# Substitutions in a nanobody against ribosomal protein bS20

The target is bacterial small ribosomal subunit protein bS20: MPNIKSAIKRVQITRKRTLRNASLKSMLRTSIKKFHVTLQSGNLEAAERQLREAIRRIDKSVTKGILHRNAAARKKSRLTRKFQAAVKEQQTQQTA

The starting nanobody, numbered sequentially rather than by an antibody scheme, is: EVQLVESGGGLVQAGGSLRLFCAASGFTIEGKSIAWLRQAPGKRREWVALISLTDTTDYADSVKDRFTISRDNAKNTVSLQMNSLKPEDTAIYFCARFGGNNRFLWGQGTQVTVSS

This is the structural model for those sequences.
Amino acid sequence: MPNIKSAIKRVQITRKRTLRNASLKSMLRTSIKKFHVTLQSGNLEAAERQLREAIRRIDKSVTKGILHRNAAARKKSRLTRKFQAAVKEQQTQQTA
Amino acid sequence: EVQLVESGGGLVQAGGSLRLFCAASGFTIEGKSIAWLRQAPGKRREWVALISLTDTTDYADSVKDRFTISRDNAKNTVSLQMNSLKPEDTAIYFCARFGGNNRFLWGQGTQVTVSS
């Protein structure tokens, strides 16, 4: 029979990892939503900071095994391209 | 104070090359989006190139494959390599960053003149 202390420790590790992953997923979703809202308002400086934070959280999700590397690359590319489009659009709208 | 200073402009023959530099002071360019724009005589300022916070690049169709934007974090500069220059590339070139209050910051510009 497996060691009872080893089985208890394995259950505790699995529980902590599950809670951590749910928290990380929630924070990632929040950071992406915040980026989109800020970008839509036209605050490019704040949106850039929020995009940088979202990128950090995407990279962390890969490290923690929550996202596959290819999925993370697609997320980062899509967000970055949306930001670049907004920058170019705002530049053409300003007469200064 | 936050400033951008363009340099490297000049007179060049059609088909020639020129490299522009954008020196930033008062902030670091690492992890920040920087653009090049240009303004030809009698025309509106137009977007030329962009380097994103993640170093991806984008170019106006009119300069694609001839111009290359890059950054040097150690020197705190962004550069624009311009190859196969044409008379229609004649303009004042500006580097730009979106600053506070969602307004763009840019310098005085550097003149590029391409003779035929």

Every structure and every change in binding described here is computed, not measured.

1. The predicted effect of Gly31Leu, in CDR1, is a loss of binding relative to the starting design, our first reference. Gly31 hydrogen-bonds through its backbone to target Arg52. The mutant has no reliable modelled pose, so we can only infer that a greasy side chain is a poor neighbour for this charged residue. Glycine stays.

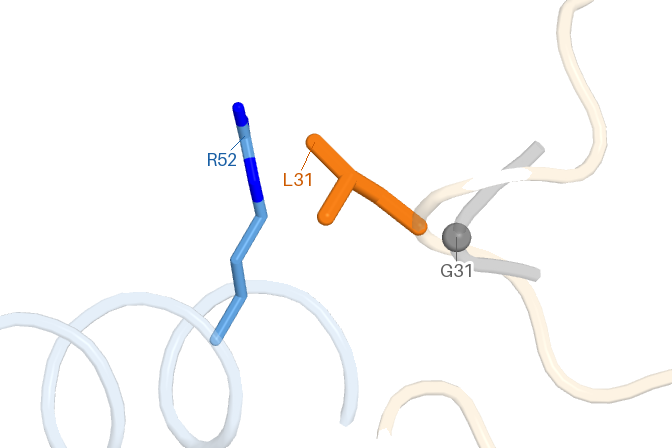
Gly31Leu beside target Arg52, with the old residue in gray, the new one in orange and the target in blue. Here and below, any dashes link polar atoms that lie close in one sampled model; the text follows the consensus of the predictions, so the two can differ.

2. When Phe98Tyr is introduced into CDR3, predicted binding is greatly weakened. Phe98 rests against target Leu44, Glu45, Glu48, Phe83 and Val87, whereas the mutant cannot be placed with confidence. Tyrosine adds only a hydroxyl, which may lack room or a hydrogen-bond partner in this partly hydrophobic site. The reference stands.

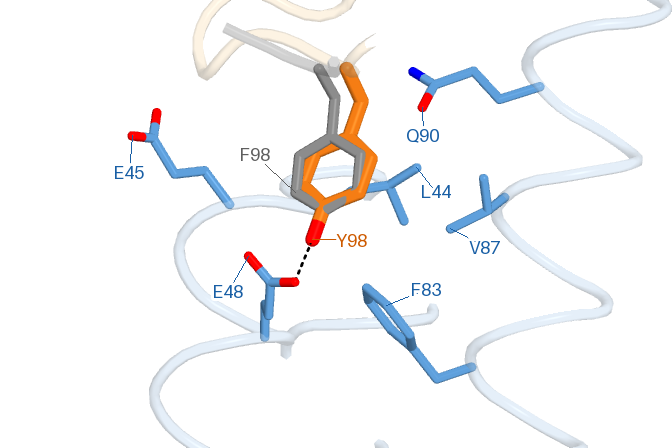
Phe98Tyr among target Leu44, Glu45, Glu48, Phe83 and Val87.

3. Leu50Ala, in CDR2, yields a binder predicted to be about equivalent to the reference. Leucine lies against target Gln84, which alanine hardly reaches. Elsewhere, binder Trp106 gains contact with target Thr95, while binder Asp58 loses its salt bridge to target Lys88. These changes may offset one another, and Leu50 is retained.

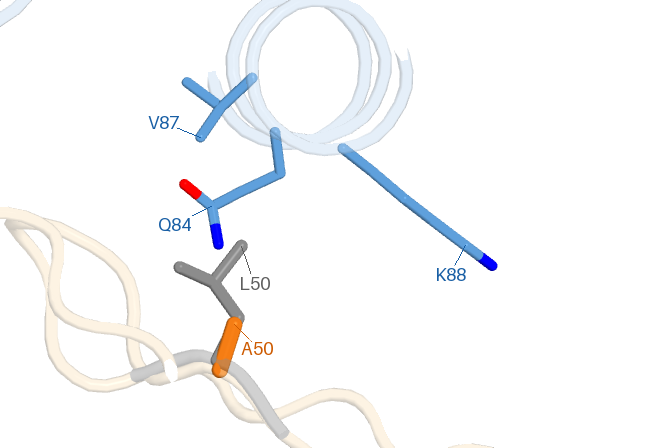
Leu50Ala with target Gln84, Val87 and Lys88.

4. In the calculations, Asp58Leu in CDR2 appears to compromise binding severely. Aspartate forms a salt bridge with target Lys88, a pairing that leucine cannot make, and no dependable pose emerges for the mutant. The previous mutant lost that bridge at little cost, so placing a hydrophobic group at a polar site probably adds to the damage. Asp58 stays.

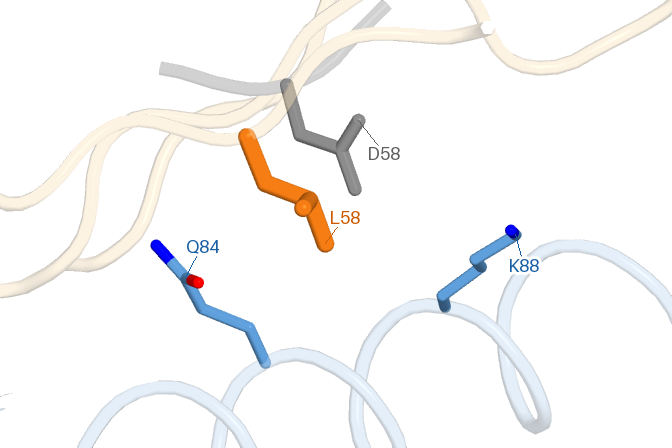
Asp58Leu near target Gln84 and Lys88.

5. When introduced into CDR2, Ser52Asp improves predicted binding. Serine simply sits against target Gln84, but aspartate makes a hydrogen bond to it. A carboxylate reaches farther than a hydroxyl and is a good acceptor for a glutamine amide, which plausibly explains the gain. This mutant becomes the reference.

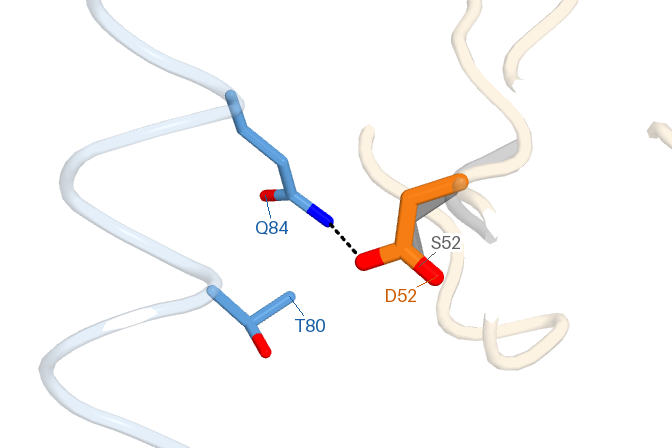
Ser52Asp with target Thr80 and Gln84.

6. The prediction for Phe98Pro and Gly99Tyr, made together in CDR3, is a gain in binding. Of phenylalanine's broad contacts, proline keeps only target Leu44, and Tyr99 grazes target Glu45 just as glycine did. Meanwhile, binder Arg97 gains a salt bridge to target Glu45, and binder Asn102 settles against target Gly42. A reshaped or stiffer loop may present these neighbours better, but neither substitution can be credited alone. Both enter the reference.

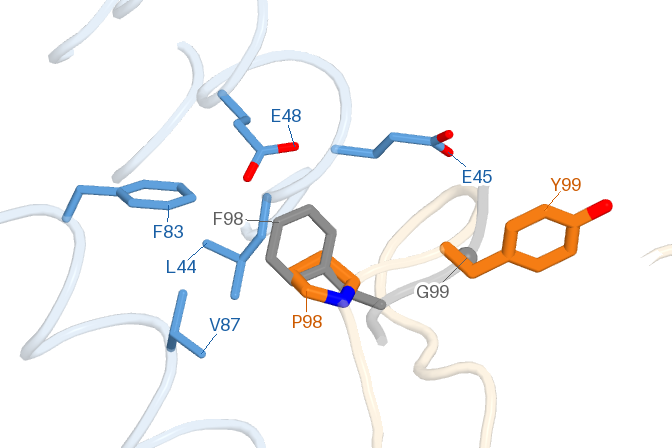
Phe98Pro and Gly99Tyr with target Leu44, Glu45, Glu48, Phe83 and Val87.

7. When Leu53Trp is introduced into CDR2 of the new reference, modelled binding is sharply weakened. Leu53 nestles against target Glu48, Leu51 and Arg52. The mutant has no trustworthy pose to inspect, but the large, rigid indole probably cannot fit against this stretch of helix. Leucine is kept.

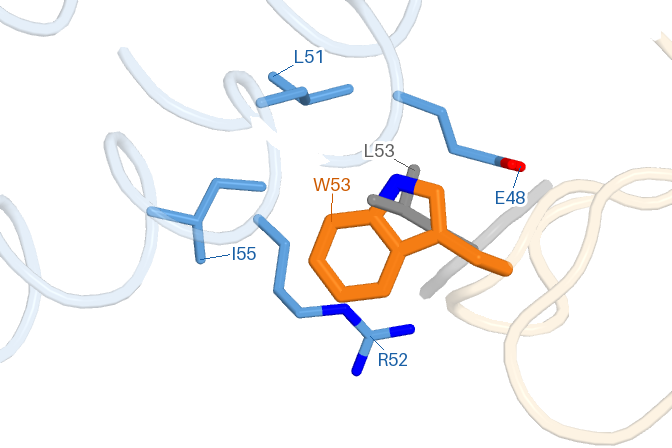
Leu53Trp beside target Glu48, Leu51, Arg52 and Ile55.

8. Leu53Arg, at the same position, yields a much looser binder by prediction. Leucine's packing again gives way to an uncertain pose. Arginine would bring a long, positive side chain close to target Leu51 and Arg52, so the two mutants together suggest a site suited to a moderately sized hydrophobic residue. The reference is unchanged.

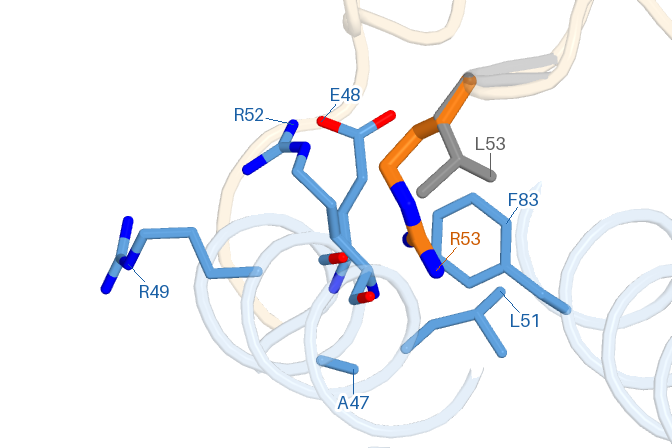
Leu53Arg laid onto the earlier design's pose, near target Glu48, Leu51, Arg52 and Phe83.

9. As modelled, Asn102Tyr in CDR3 appears to be neutral. Asparagine touches target Gly42 and hydrogen-bonds to the backbone of target Asn43. Tyrosine instead lies along target loop residues Ser41, Gly42 and Asn43, while the backbone hydrogen bond from this position to target Gln94 survives. Wider packing seems to compensate for the lost bond, and Asn102 remains.

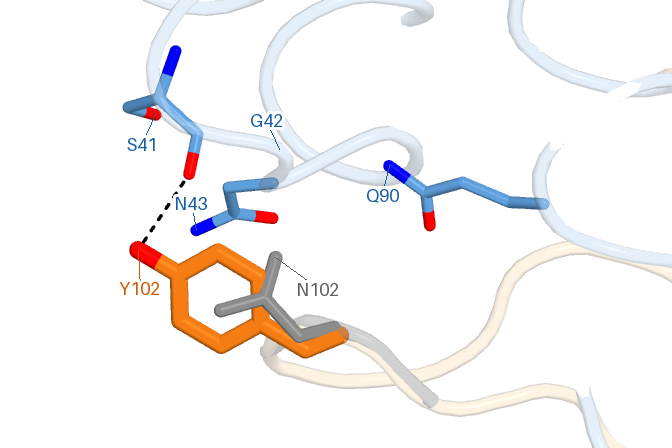
Asn102Tyr with target Ser41, Gly42, Asn43 and Gln90.

10. When introduced into CDR3, Tyr99Asp impairs predicted binding. Tyrosine only brushes target Glu45, but aspartate puts a negative charge close to it, and the salt bridge from binder Arg97 to that glutamate disappears. Repulsion is the likely cause: even a position with little contact can matter through its charge. Tyr99 is retained.

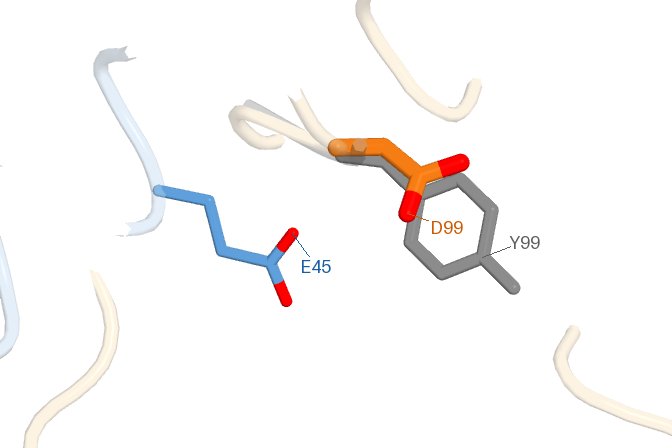
Tyr99Asp next to target Glu45.

11. The computed result for Ser33Leu, in CDR1, is a gain in binding. Serine hydrogen-bonds to target Glu48 through both its side chain and its backbone. Leucine keeps the backbone bond and reaches target Phe83 and Val87. Binder Leu50 also gains contact with target Lys88, and binder Leu53 with target Phe83. Covering the hydrophobic patch apparently outweighs the lost hydrogen bond, and this mutant becomes the reference.

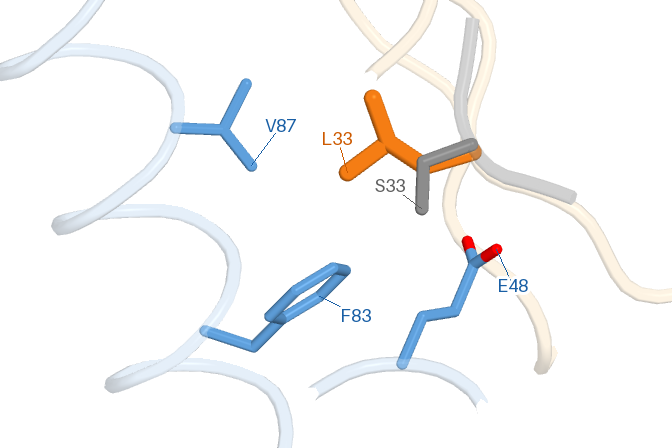
Ser33Leu with target Glu48, Phe83 and Val87.

12. When Gly31Glu is introduced into CDR1 of this reference, predicted binding is left essentially unchanged. Glutamate preserves the backbone bond to target Arg52 and adds packing and a salt bridge there, while binder Arg45 meets target Thr95. The extra contacts bring no clear benefit, perhaps because pairing exposed charges costs hydration and flexibility. Gly31 stays, although the position evidently has room for a suitable side chain.

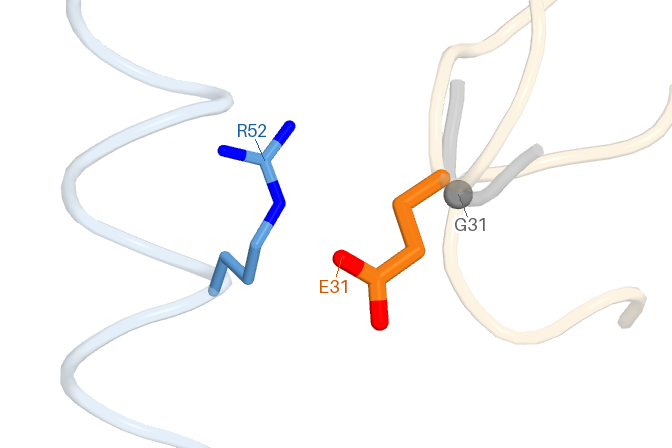
Gly31Glu beside target Arg52.

13. Lys32Arg, also in CDR1, yields a binder expected to match the reference. Lysine scarcely contacts target Glu48 and Arg52. Arginine leans on that glutamate but brings its positive charge near target Arg52, and binder Arg97 loses its salt bridge to target Glu48. The benefits and costs plausibly cancel, and Lys32 is kept.

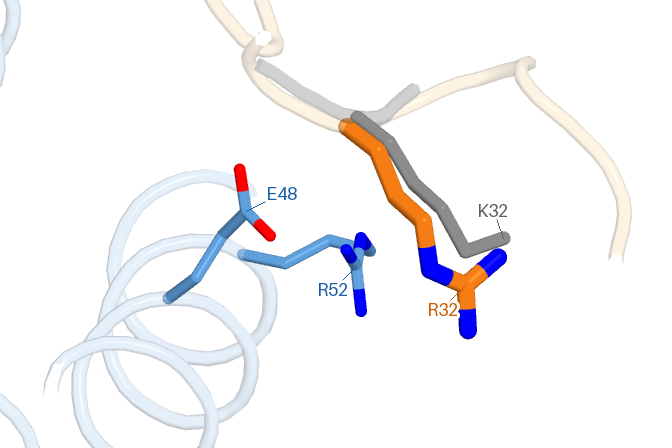
Lys32Arg with target Glu48 and Arg52.

14. In the predictions, Asn101Val in CDR3 appears to be neutral. Both side chains rest against target Asn43, suggesting that this contact does not need a polar partner. Binder Asn102 gains hydrogen bonds to target Gln90 and the backbone of target Gly42, and the contacts do not explain why these bring no advantage. Asn101 remains.

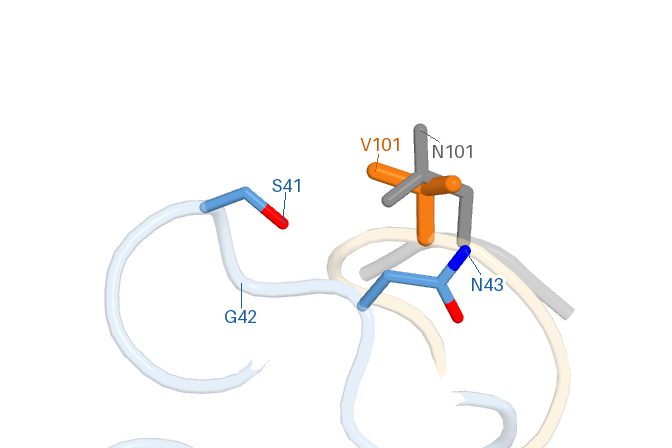
Asn101Val near target Ser41, Gly42 and Asn43.

15. When introduced into CDR2, Thr56Ala has no appreciable effect on predicted binding. Thr56 hydrogen-bonds to target Gln84 in the starting design, but in the current reference it only skims that residue, as does alanine. There seems to be little left to lose by trimming it. The reference keeps threonine.

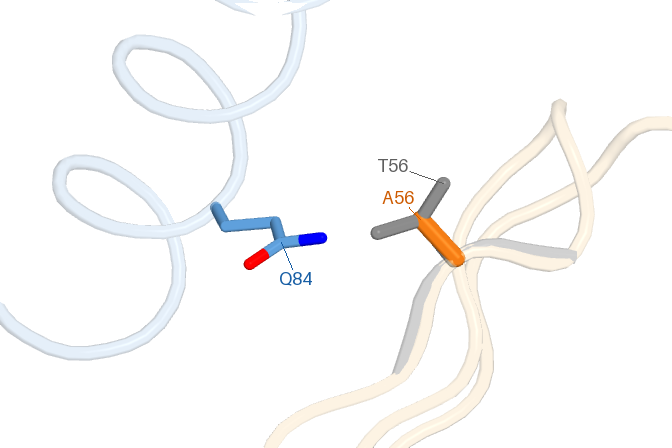
Thr56Ala beside target Gln84.

16. The binding prediction for Tyr99Arg, in CDR3, is essentially no change. Like tyrosine, arginine makes only glancing contact with target Glu45 and forms no salt bridge. Elsewhere, binder Lys32 meets target Glu48, and binder Asn101 and Asn102 gain hydrogen bonds to the target backbone at Asn43 and Gly42, without evident benefit. Position 99 thus seems to tolerate an aromatic or positive residue better than a negative one. Tyr99 stays.

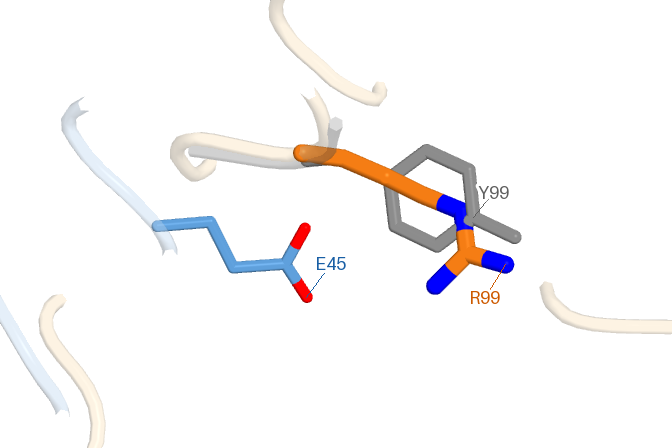
Tyr99Arg next to target Glu45.

17. When Leu33Asp is introduced into CDR1, computed binding is greatly weakened. Leucine covers target Phe83 and Val87 while its backbone bonds to target Glu48, and the mutant finds no convincing pose. Aspartate would put a charge against that hydrophobic patch and beside another carboxylate, likely penalties that neither serine nor leucine pays. Leu33 is retained.

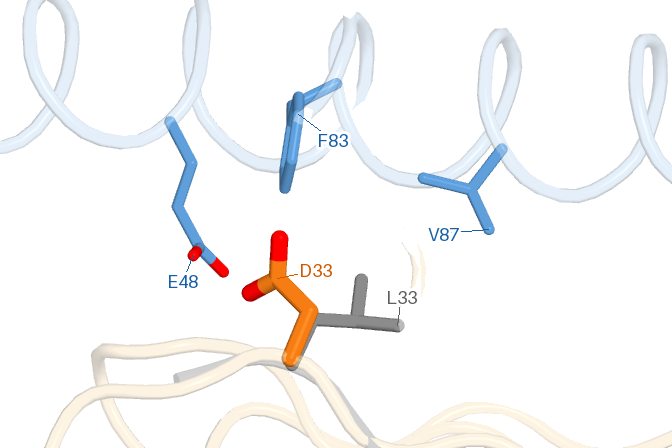
Leu33Asp laid onto the earlier design's pose, with target Glu48, Phe83 and Val87.

The best design is mutant 11, which carries Ser33Leu, Ser52Asp, Phe98Pro and Gly99Tyr. It is predicted to bind far better than the starting nanobody, and its interface is modelled with confidence.

Its sequence is: EVQLVESGGGLVQAGGSLRLFCAASGFTIEGKLIAWLRQAPGKRREWVALIDLTDTTDYADSVKDRFTISRDNAKNTVSLQMNSLKPEDTAIYFCARPYGNNRFLWGQGTQVTVSS

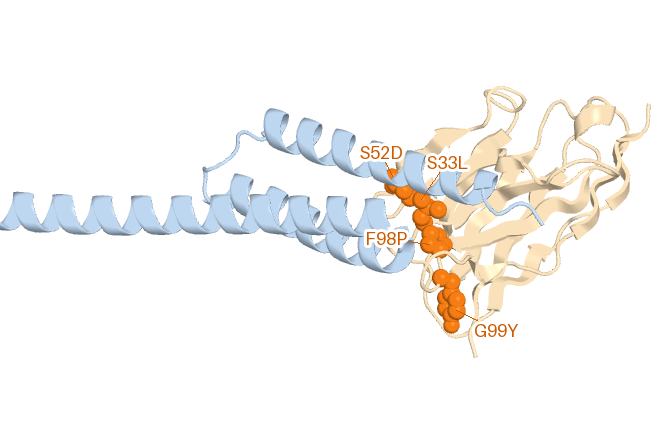
The final complex, with the target in pale blue, the binder in pale orange and the side chains that differ from the start as orange spheres.

Against this largely helical site on bS20, the predictions favor well-fitted hydrophobic packing surrounded by matching polar groups. Leucines at binder positions 33 and 53 together cover target Leu51, Phe83 and Val87. Binder Phe104 spans target Leu44, Val87, Gln90, Gln91 and Gln94, while framework Leu37 and Trp47 meet target Gln91 and Lys88, although these three binder residues are untested by substitution.

Around that packing, the predictions favor aspartate at binder position 52 to hydrogen-bond with target Gln84, and at 58 to pair with target Lys88. In CDR3 they favor Pro98 and Tyr99 as a pair, with Arg97 bridging target Glu45 and Glu48. Binder positions 31, 33, 100 and 102 add hydrogen bonds through their backbones.

The changes to avoid, by these predictions, are aspartate at binder position 33 or 99, near the target's glutamates; tryptophan or arginine at 53; tyrosine at 98; and leucine at 31 or 58, which face positive target residues. Binder positions 32, 50, 56, 101 and 102 accept the substitutions tried without improving, and added contacts alone do not guarantee tighter predicted binding.